Scientist: The target is a bacterial SCP2 sterol-binding domain-containing protein.

Target sequence: MSLESVTNTIRERVGDDAGLGATLKFDTGDDGVVFIDGKSTPNRVSNENIDADCTVGVAMSDLEAMLAGDLAPTTAFMSGKLRVEGDMGVAMKLQSLM

Starting minibinder: SYELLRELAELRREIAGLIREQFGEERAREWARQTEALQKELERMVGEGATPELIQLIKDLIQGLKEYIAELKARRNQ

Predicted complex (target, then binder):
């Protein structure tokens, strides 16, 4: 699965306003970053690796599974597939994105 | 509700030993730190007023944790 494909799917889910009111970054390590600027109007999605209010470390395959509806974000978090740095309140909004 | 938060806390305690046994102390501490931060944020939000959406999120987290506990117990018995 490519970073481009995942980014496009996330962009569709975010739309013009994901309701985040913050910046959120998915960090898949060597597979790249998906950065969501949830503060801008409209919201923007990029692959820039910049600091965010909340960073979620996650394997690309697990991110793909969440986007496909095959892995609930709540399950992913509890089983240690997500590493959250920064604002946990922003991370709690993940479920509504998926 | 405080009953759901209590259940979450109990399940978090139950699994801590299983994680330590199977993945070691460093992984167990990281998992515990992260889920404790989650617990504290949920407690704060419930104290401000538990919405139906918040209640459902807590229920989903409990279910995810129950599934993980079952998985780890199954691996332990192999």
């Amino acid at each position: 699965m490519s970073l481009e494909s995942v980014t496009n799917t996330i962009r569709e889910r975010v739309g013009d306003d994901a309701g985040l009111g913050a910046t959120l970054k998915f960090d898949t390590g060597d597979d790249g970053v998906v950065f969501i600027d949830g503060k801008s109007t409209p919201n923007r999605v990029s692959n820039e690796n910049i600091d965010a209010d909340c960073t979620v470390g996650v394997a690309m395959s697990d991110l793909e599974a969440m986007l496909a509806g095959d892995l609930a974000p709540t399950t992913a978090f509890m089983s240690g597939k997500l590493r959250v740095e920064g604002d946990m309140g922003v991370a709690m909004k993940l479920q509504s994105l998926m | 509700s405080y009953e759901l938060l209590r259940e979450l806390a109990e399940l978090r305690r139950e699994i801590a030993g299983l994680i330590r046994e199977q993945f070691g102390e460093e992984r167990a501490r990281e998992w515990a730190r992260q889920t404790e931060a989650l617990q504290k944020e949920l407690e704060r939000m419930v104290g401000e007023g538990a919405t139906p959406e918040l209640i459902q999120l807590i229920k989903d987290l409990i279910q995810g944790l129950k599934e993980y506990i079952a998985e780890l117990k199954a691996r332990r018995n192999q």

Every structure and binding outcome here is computed, not measured.

Binder D60 rests against target T74 and hydrogen-bonds to target Q95. Should D60S be considered a gain-of-binding variant?

Colleague: No, its predicted effect is neutral, so the starting design remains the baseline. Serine keeps the T74 contact and hydrogen-bonds there instead of to Q95, perhaps an even trade.

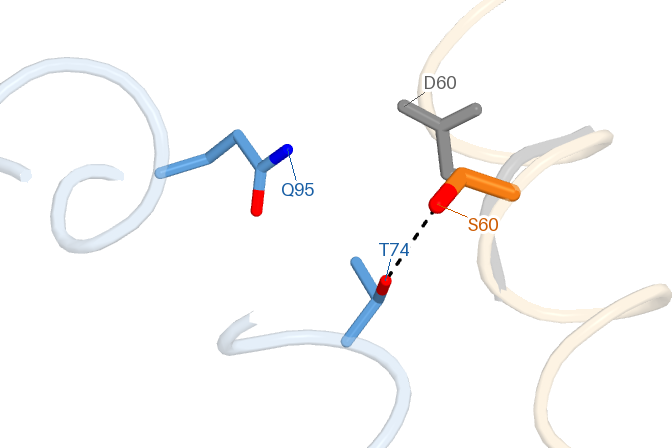
D60S with target T74 and Q95, showing the old side chain in gray, the new one in orange and target residues in blue. In every panel, a dashed line is a polar contact in that particular model; a bond that most other predictions lack is treated as absent in the text.

Scientist: Binder L65, in helix 3, lies against target M78. Is L65A a help, a hindrance, or neither?

Colleague: A help, by prediction, and this design becomes the baseline. Alanine only grazes M78, while binder T35 gains contact with target F77. The smaller side chain may let the neighboring helix settle against the target.

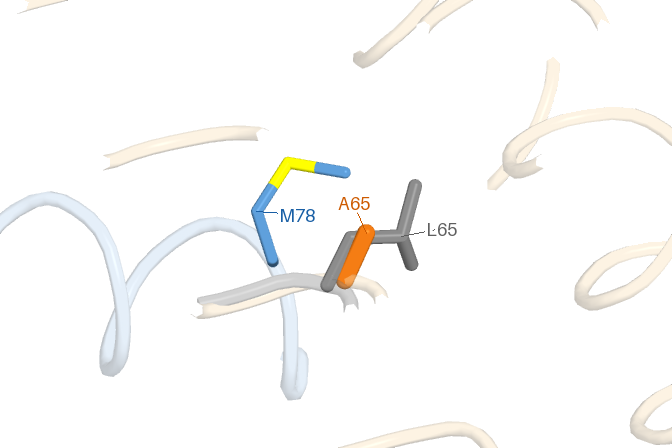
L65A beside target M78.

Scientist: In this baseline, binder D60 touches just target T74. How does D60N compare?

Colleague: It is predicted to match the baseline, so aspartate stays. Asparagine touches T74 too, suggesting that the negative charge matters little here.

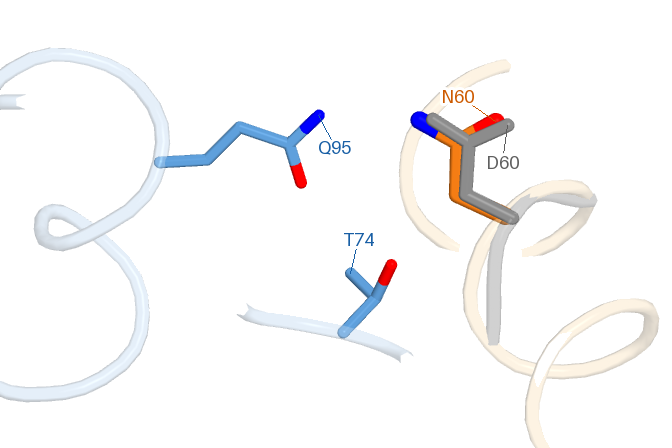
D60N with target T74 and Q95.

Scientist: Binder L38, in helix 2, meets target F77, M88 and M92. Is L38W a gain-of-affinity replacement?

Colleague: No, predicted affinity falls sharply, and leucine stays. Tryptophan keeps those contacts and adds target A91, and a backbone hydrogen bond links binder D60 to target T74, but binder E41 loses target G89. The large ring may disturb the fit against this hydrophobic patch.

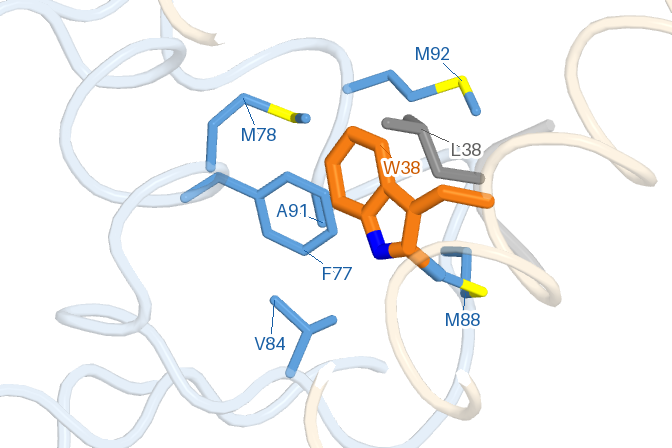
L38W among target F77, M88, A91 and M92.

Scientist: Binder G64, in helix 3, only brushes target T75 and M78. With G64A, would binding get stronger?

Colleague: Yes, it is expected to strengthen, and G64A joins L65A in the baseline. Both binder alanines now sit against M78. The added methyl probably fills a small gap, and alanine also favors a helix more than glycine does.

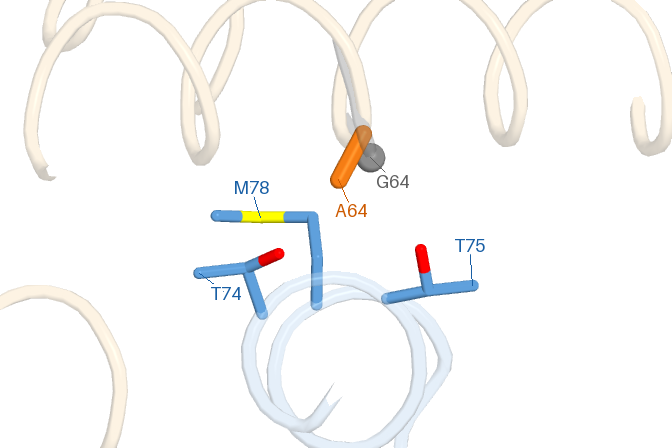
G64A with target T74, T75 and M78.

Scientist: Binder Q34, in helix 2, contacts target F77 and R83 and hydrogen-bonds to the target backbone at L82 and V84. Does Q34M count as a gain of binding?

Colleague: No, modelled binding is about level, and glutamine stays. Methionine lies against F77, R83 and V84 without those hydrogen bonds, so nonpolar contact may be enough here.

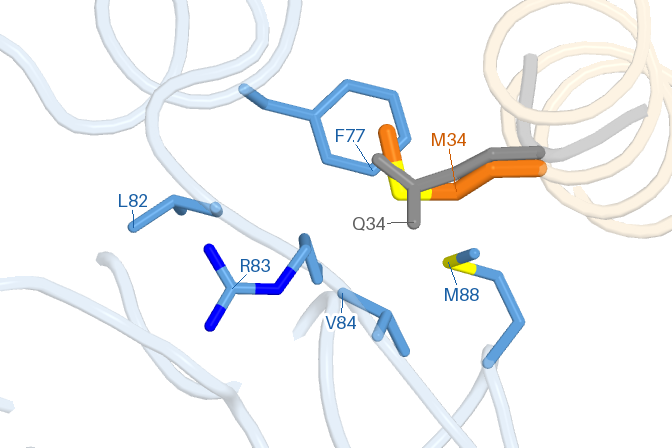
Q34M with target F77, L82, R83 and V84.

Scientist: Binder E30, in helix 2, has no consistent target contact. What is your verdict on E30K: help, hindrance, or neither?

Colleague: Neither, in the predictions, so the baseline stands. Lysine finds no lasting partner either, which may be why reversing the charge is tolerated.

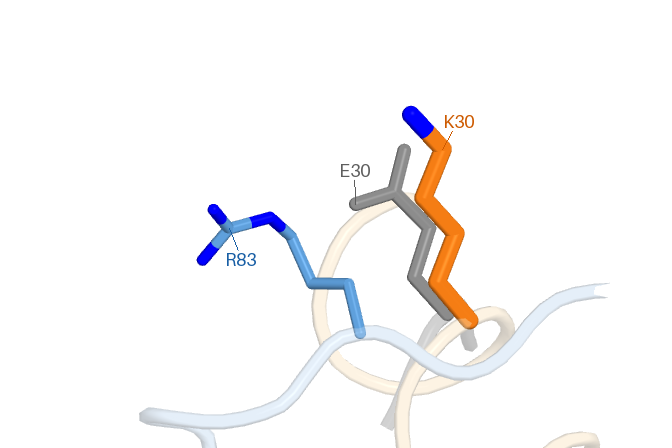
E30K near target R83.

Scientist: Return to binder Q34, with its contacts to target F77 and R83 and its backbone hydrogen bonds. How does Q34V compare with the baseline?

Colleague: It is computed to perform about equally and is not kept. Valine touches only target V84, and binder T35 loses F77. Glutamine's hydrogen bonds again appear dispensable.

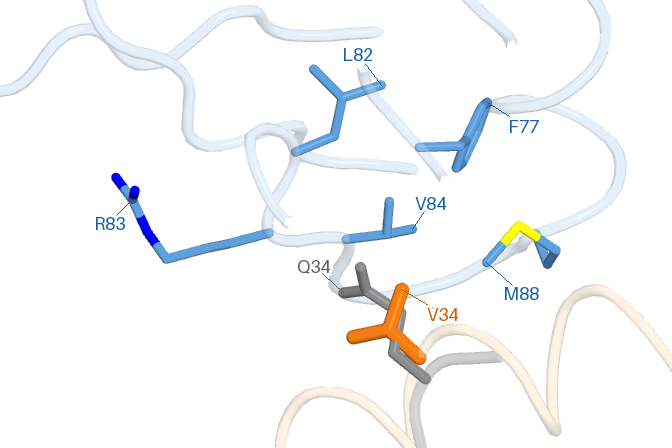
Q34V with target F77, L82, R83 and V84.

Scientist: Binder M45, in helix 2, leans on target M92. Does M45Q raise affinity?

Colleague: Yes, predicted affinity improves, and M45Q enters the baseline. Glutamine only skims target G89 and M92. Elsewhere, binder R33 gains a salt bridge to target E85, though like charges also approach: binder E30 near target E85, and binder R33 near target R83. Binder Q34 loses its contact with target F77 and its hydrogen bond to target L82. A polar residue may suit this edge of the interface, but these mixed changes do not clearly explain the gain.

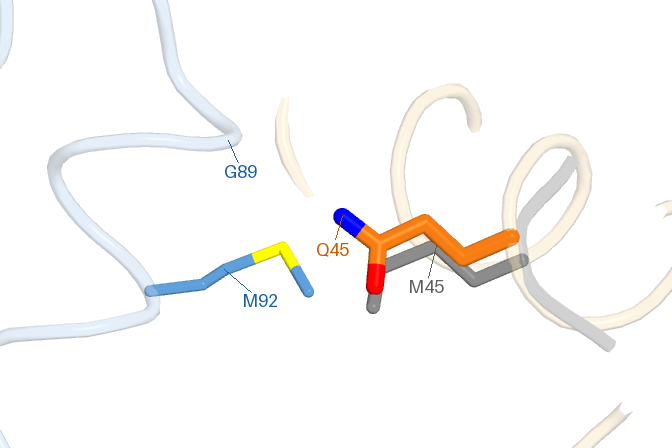
M45Q with target G89 and M92.

Scientist: Given that light contact between binder Q45 and target G89 and M92, would Q45R strengthen binding?

Colleague: No, predicted binding stays about the same, and glutamine remains. Arginine rests on M92, while binder A64 loses a contact with target T74. Either long polar side chain seems acceptable.

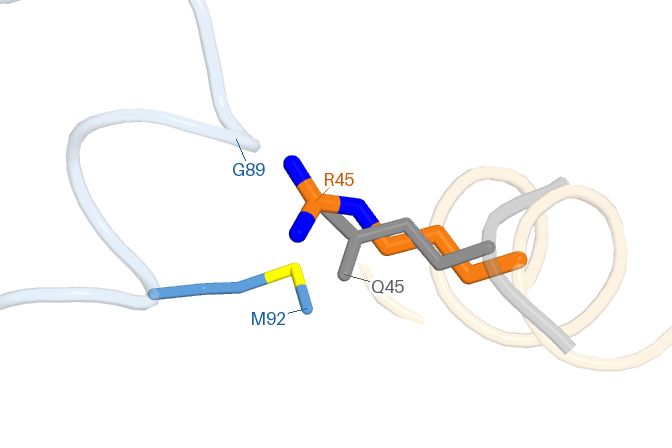
Q45R with target G89 and M92.

Scientist: Binder W31, in helix 2, touches target M78 and hydrogen-bonds to its backbone. Should W31Y be considered a gain-of-binding variant?

Colleague: No, it is predicted to be neutral, so tryptophan stays. Tyrosine preserves both interactions, plausibly because it too is an aromatic hydrogen-bond donor. Binder A64 gains target T75, while binder I15 and T35 lose target M78 and F77, respectively.

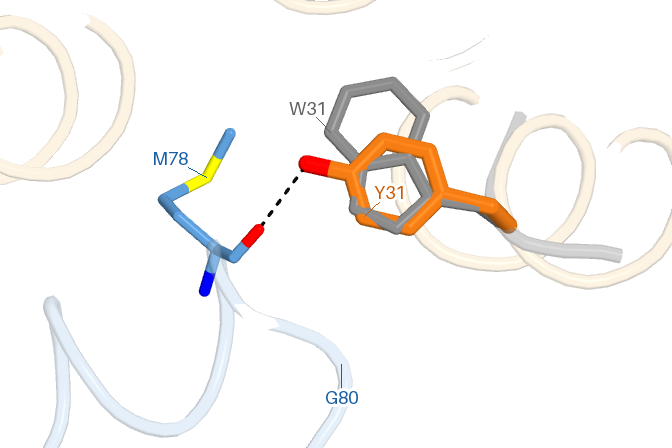
W31Y with target M78 and G80.

Scientist: Binder A9, in helix 1, makes no regular contact with the target. Does A9K help, hinder, or do neither?

Colleague: Neither, according to the computation, and the baseline holds. Lysine also stays clear of the target, which probably explains the indifference.

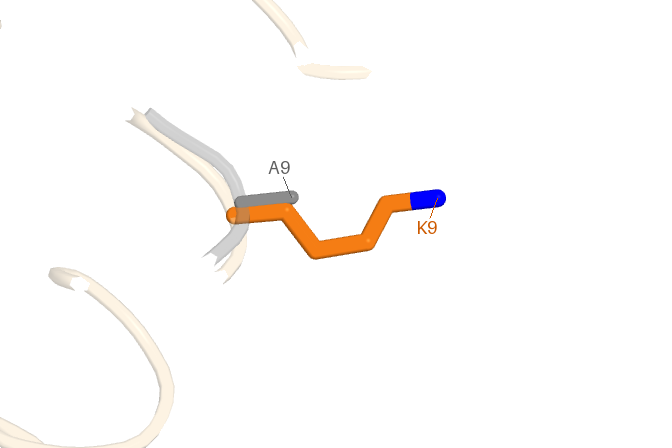
A9K, with no target residue near enough to draw.

Scientist: Binder L8, also in helix 1, just reaches target M78. How do you rate L8F against the baseline?

Colleague: The predictions put them about level, so leucine stays. Phenylalanine makes fuller contact with M78, and binder T35 reaches it too, but binder I15 and A65 lose it. Contact around that methionine seems simply to be redistributed.

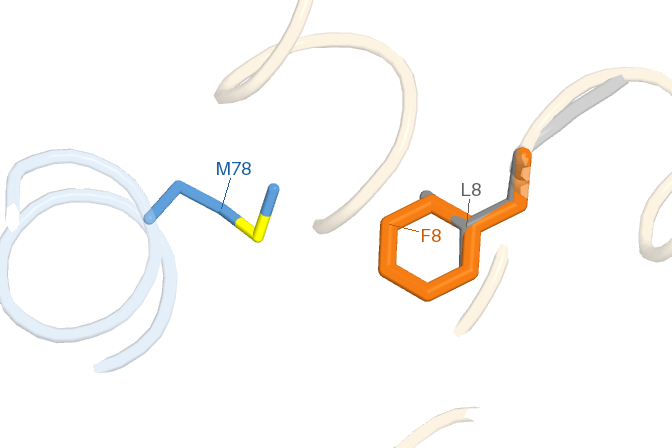
L8F beside target M78.

Scientist: Binder T35, in helix 2, sits against target F77. Is T35Y a gain-of-affinity replacement?

Colleague: No, it greatly reduces predicted affinity, and threonine stays. Tyrosine holds no stable target contact, and binder E30 loses a salt bridge to target R83, although binder Q34 regains target F77 and L82 and the like-charge pairs separate. The ring is probably too large for this spot and shifts the helix.

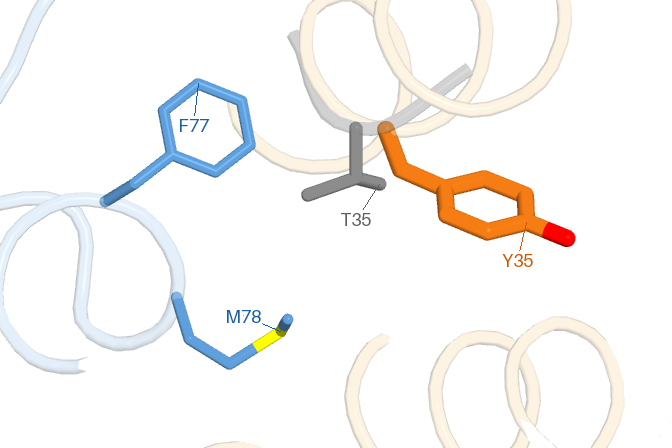
T35Y with target F77 and M78.

Scientist: Binder L42, in helix 2, contacts target M92. If the binder carried L42V, would it bind more strongly?

Colleague: No, modelled binding is about the same, and leucine is retained. Valine still reaches M92, and binder Q34 regains target F77, so a shorter hydrophobic side chain appears sufficient.

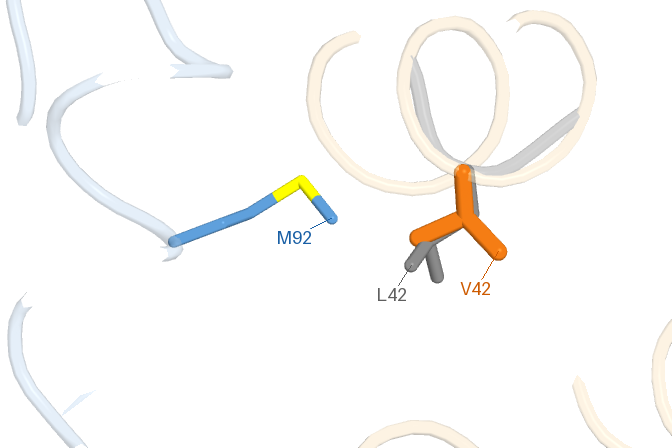
L42V beside target M92.

Scientist: Binder L38 still meets target F77, M88 and M92. Is L38G a help, a hindrance, or neither?

Colleague: Neither, by prediction, so leucine stays. Glycine hardly reaches those residues, and the contacts do not explain why that costs so little. Taken with L38W, it suggests that excess bulk matters more here than lost contact.

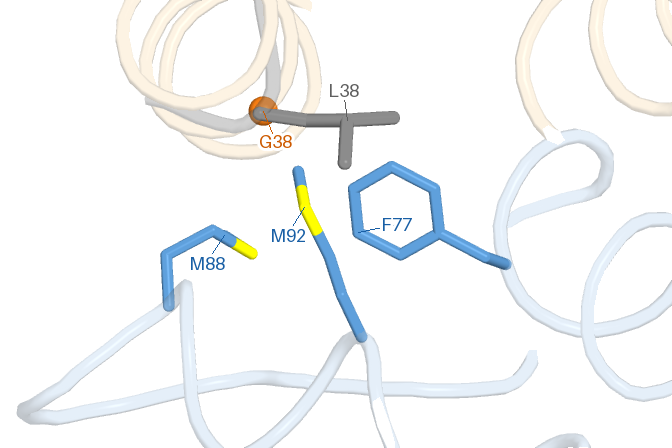
L38G with target F77, M88 and M92.

Scientist: Binder L11, in helix 1, has no persistent target contact. How does L11A compare with the baseline?

Colleague: It is expected to match it and is not carried forward. Alanine does not engage the target either, and the binder's fold apparently tolerates the smaller residue.

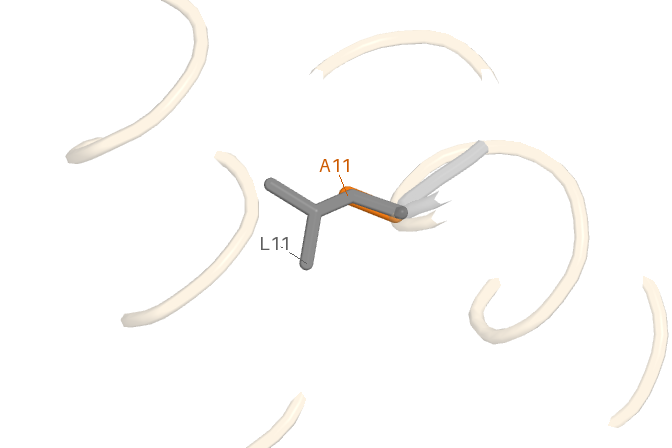
L11A, with no target residue near enough to draw.

Scientist: Which design ranks highest overall?

Colleague: The one carrying L65A, G64A and M45Q. It is predicted to bind far better than the start, and its interface is modelled with confidence.

Its sequence: SYELLRELAELRREIAGLIREQFGEERAREWARQTEALQKELERQVGEGATPELIQLIKDLIQAAKEYIAELKARRNQ

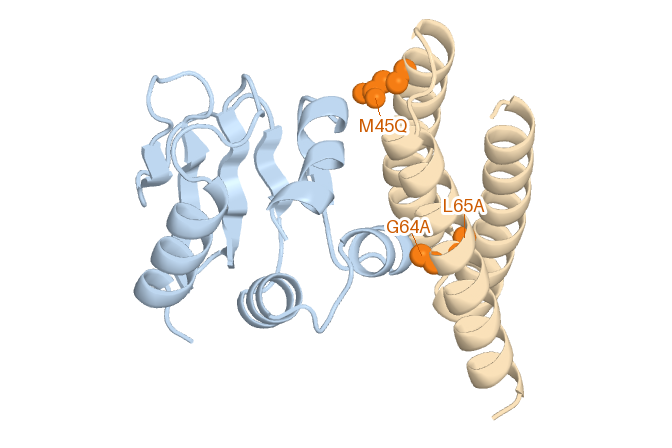
The whole final complex, with the target pale blue, the binder pale orange and side chains that differ from the start as orange spheres.

Scientist: What does this target want from a binder?

Colleague: The predictions favor a close, uncrowded fit over target F77, M78, M88 and M92. Target M78 is surrounded by binder I15, W31, L61, A64, A65 and Y68. There, alanine is preferred to glycine at 64 and to leucine at 65, while either tryptophan or tyrosine at 31 supplies a hydrogen bond to the target backbone.

Binder L38, E41, L42 and L57 cover target M92. Leucine or valine serves at 42, and nearby 45 favors a polar side chain, with glutamine ahead of methionine and arginine level with glutamine. Binder positions 15, 41, 57, 61 and 68 are never varied, so their preferences remain open.

Binder positions 34 and 60 accept several chemistries, and lysine at 9 or 30 brings no predicted benefit. What the predictions most disfavor is a large aromatic at binder 35 or 38, facing target F77, where threonine and leucine, respectively, fit well.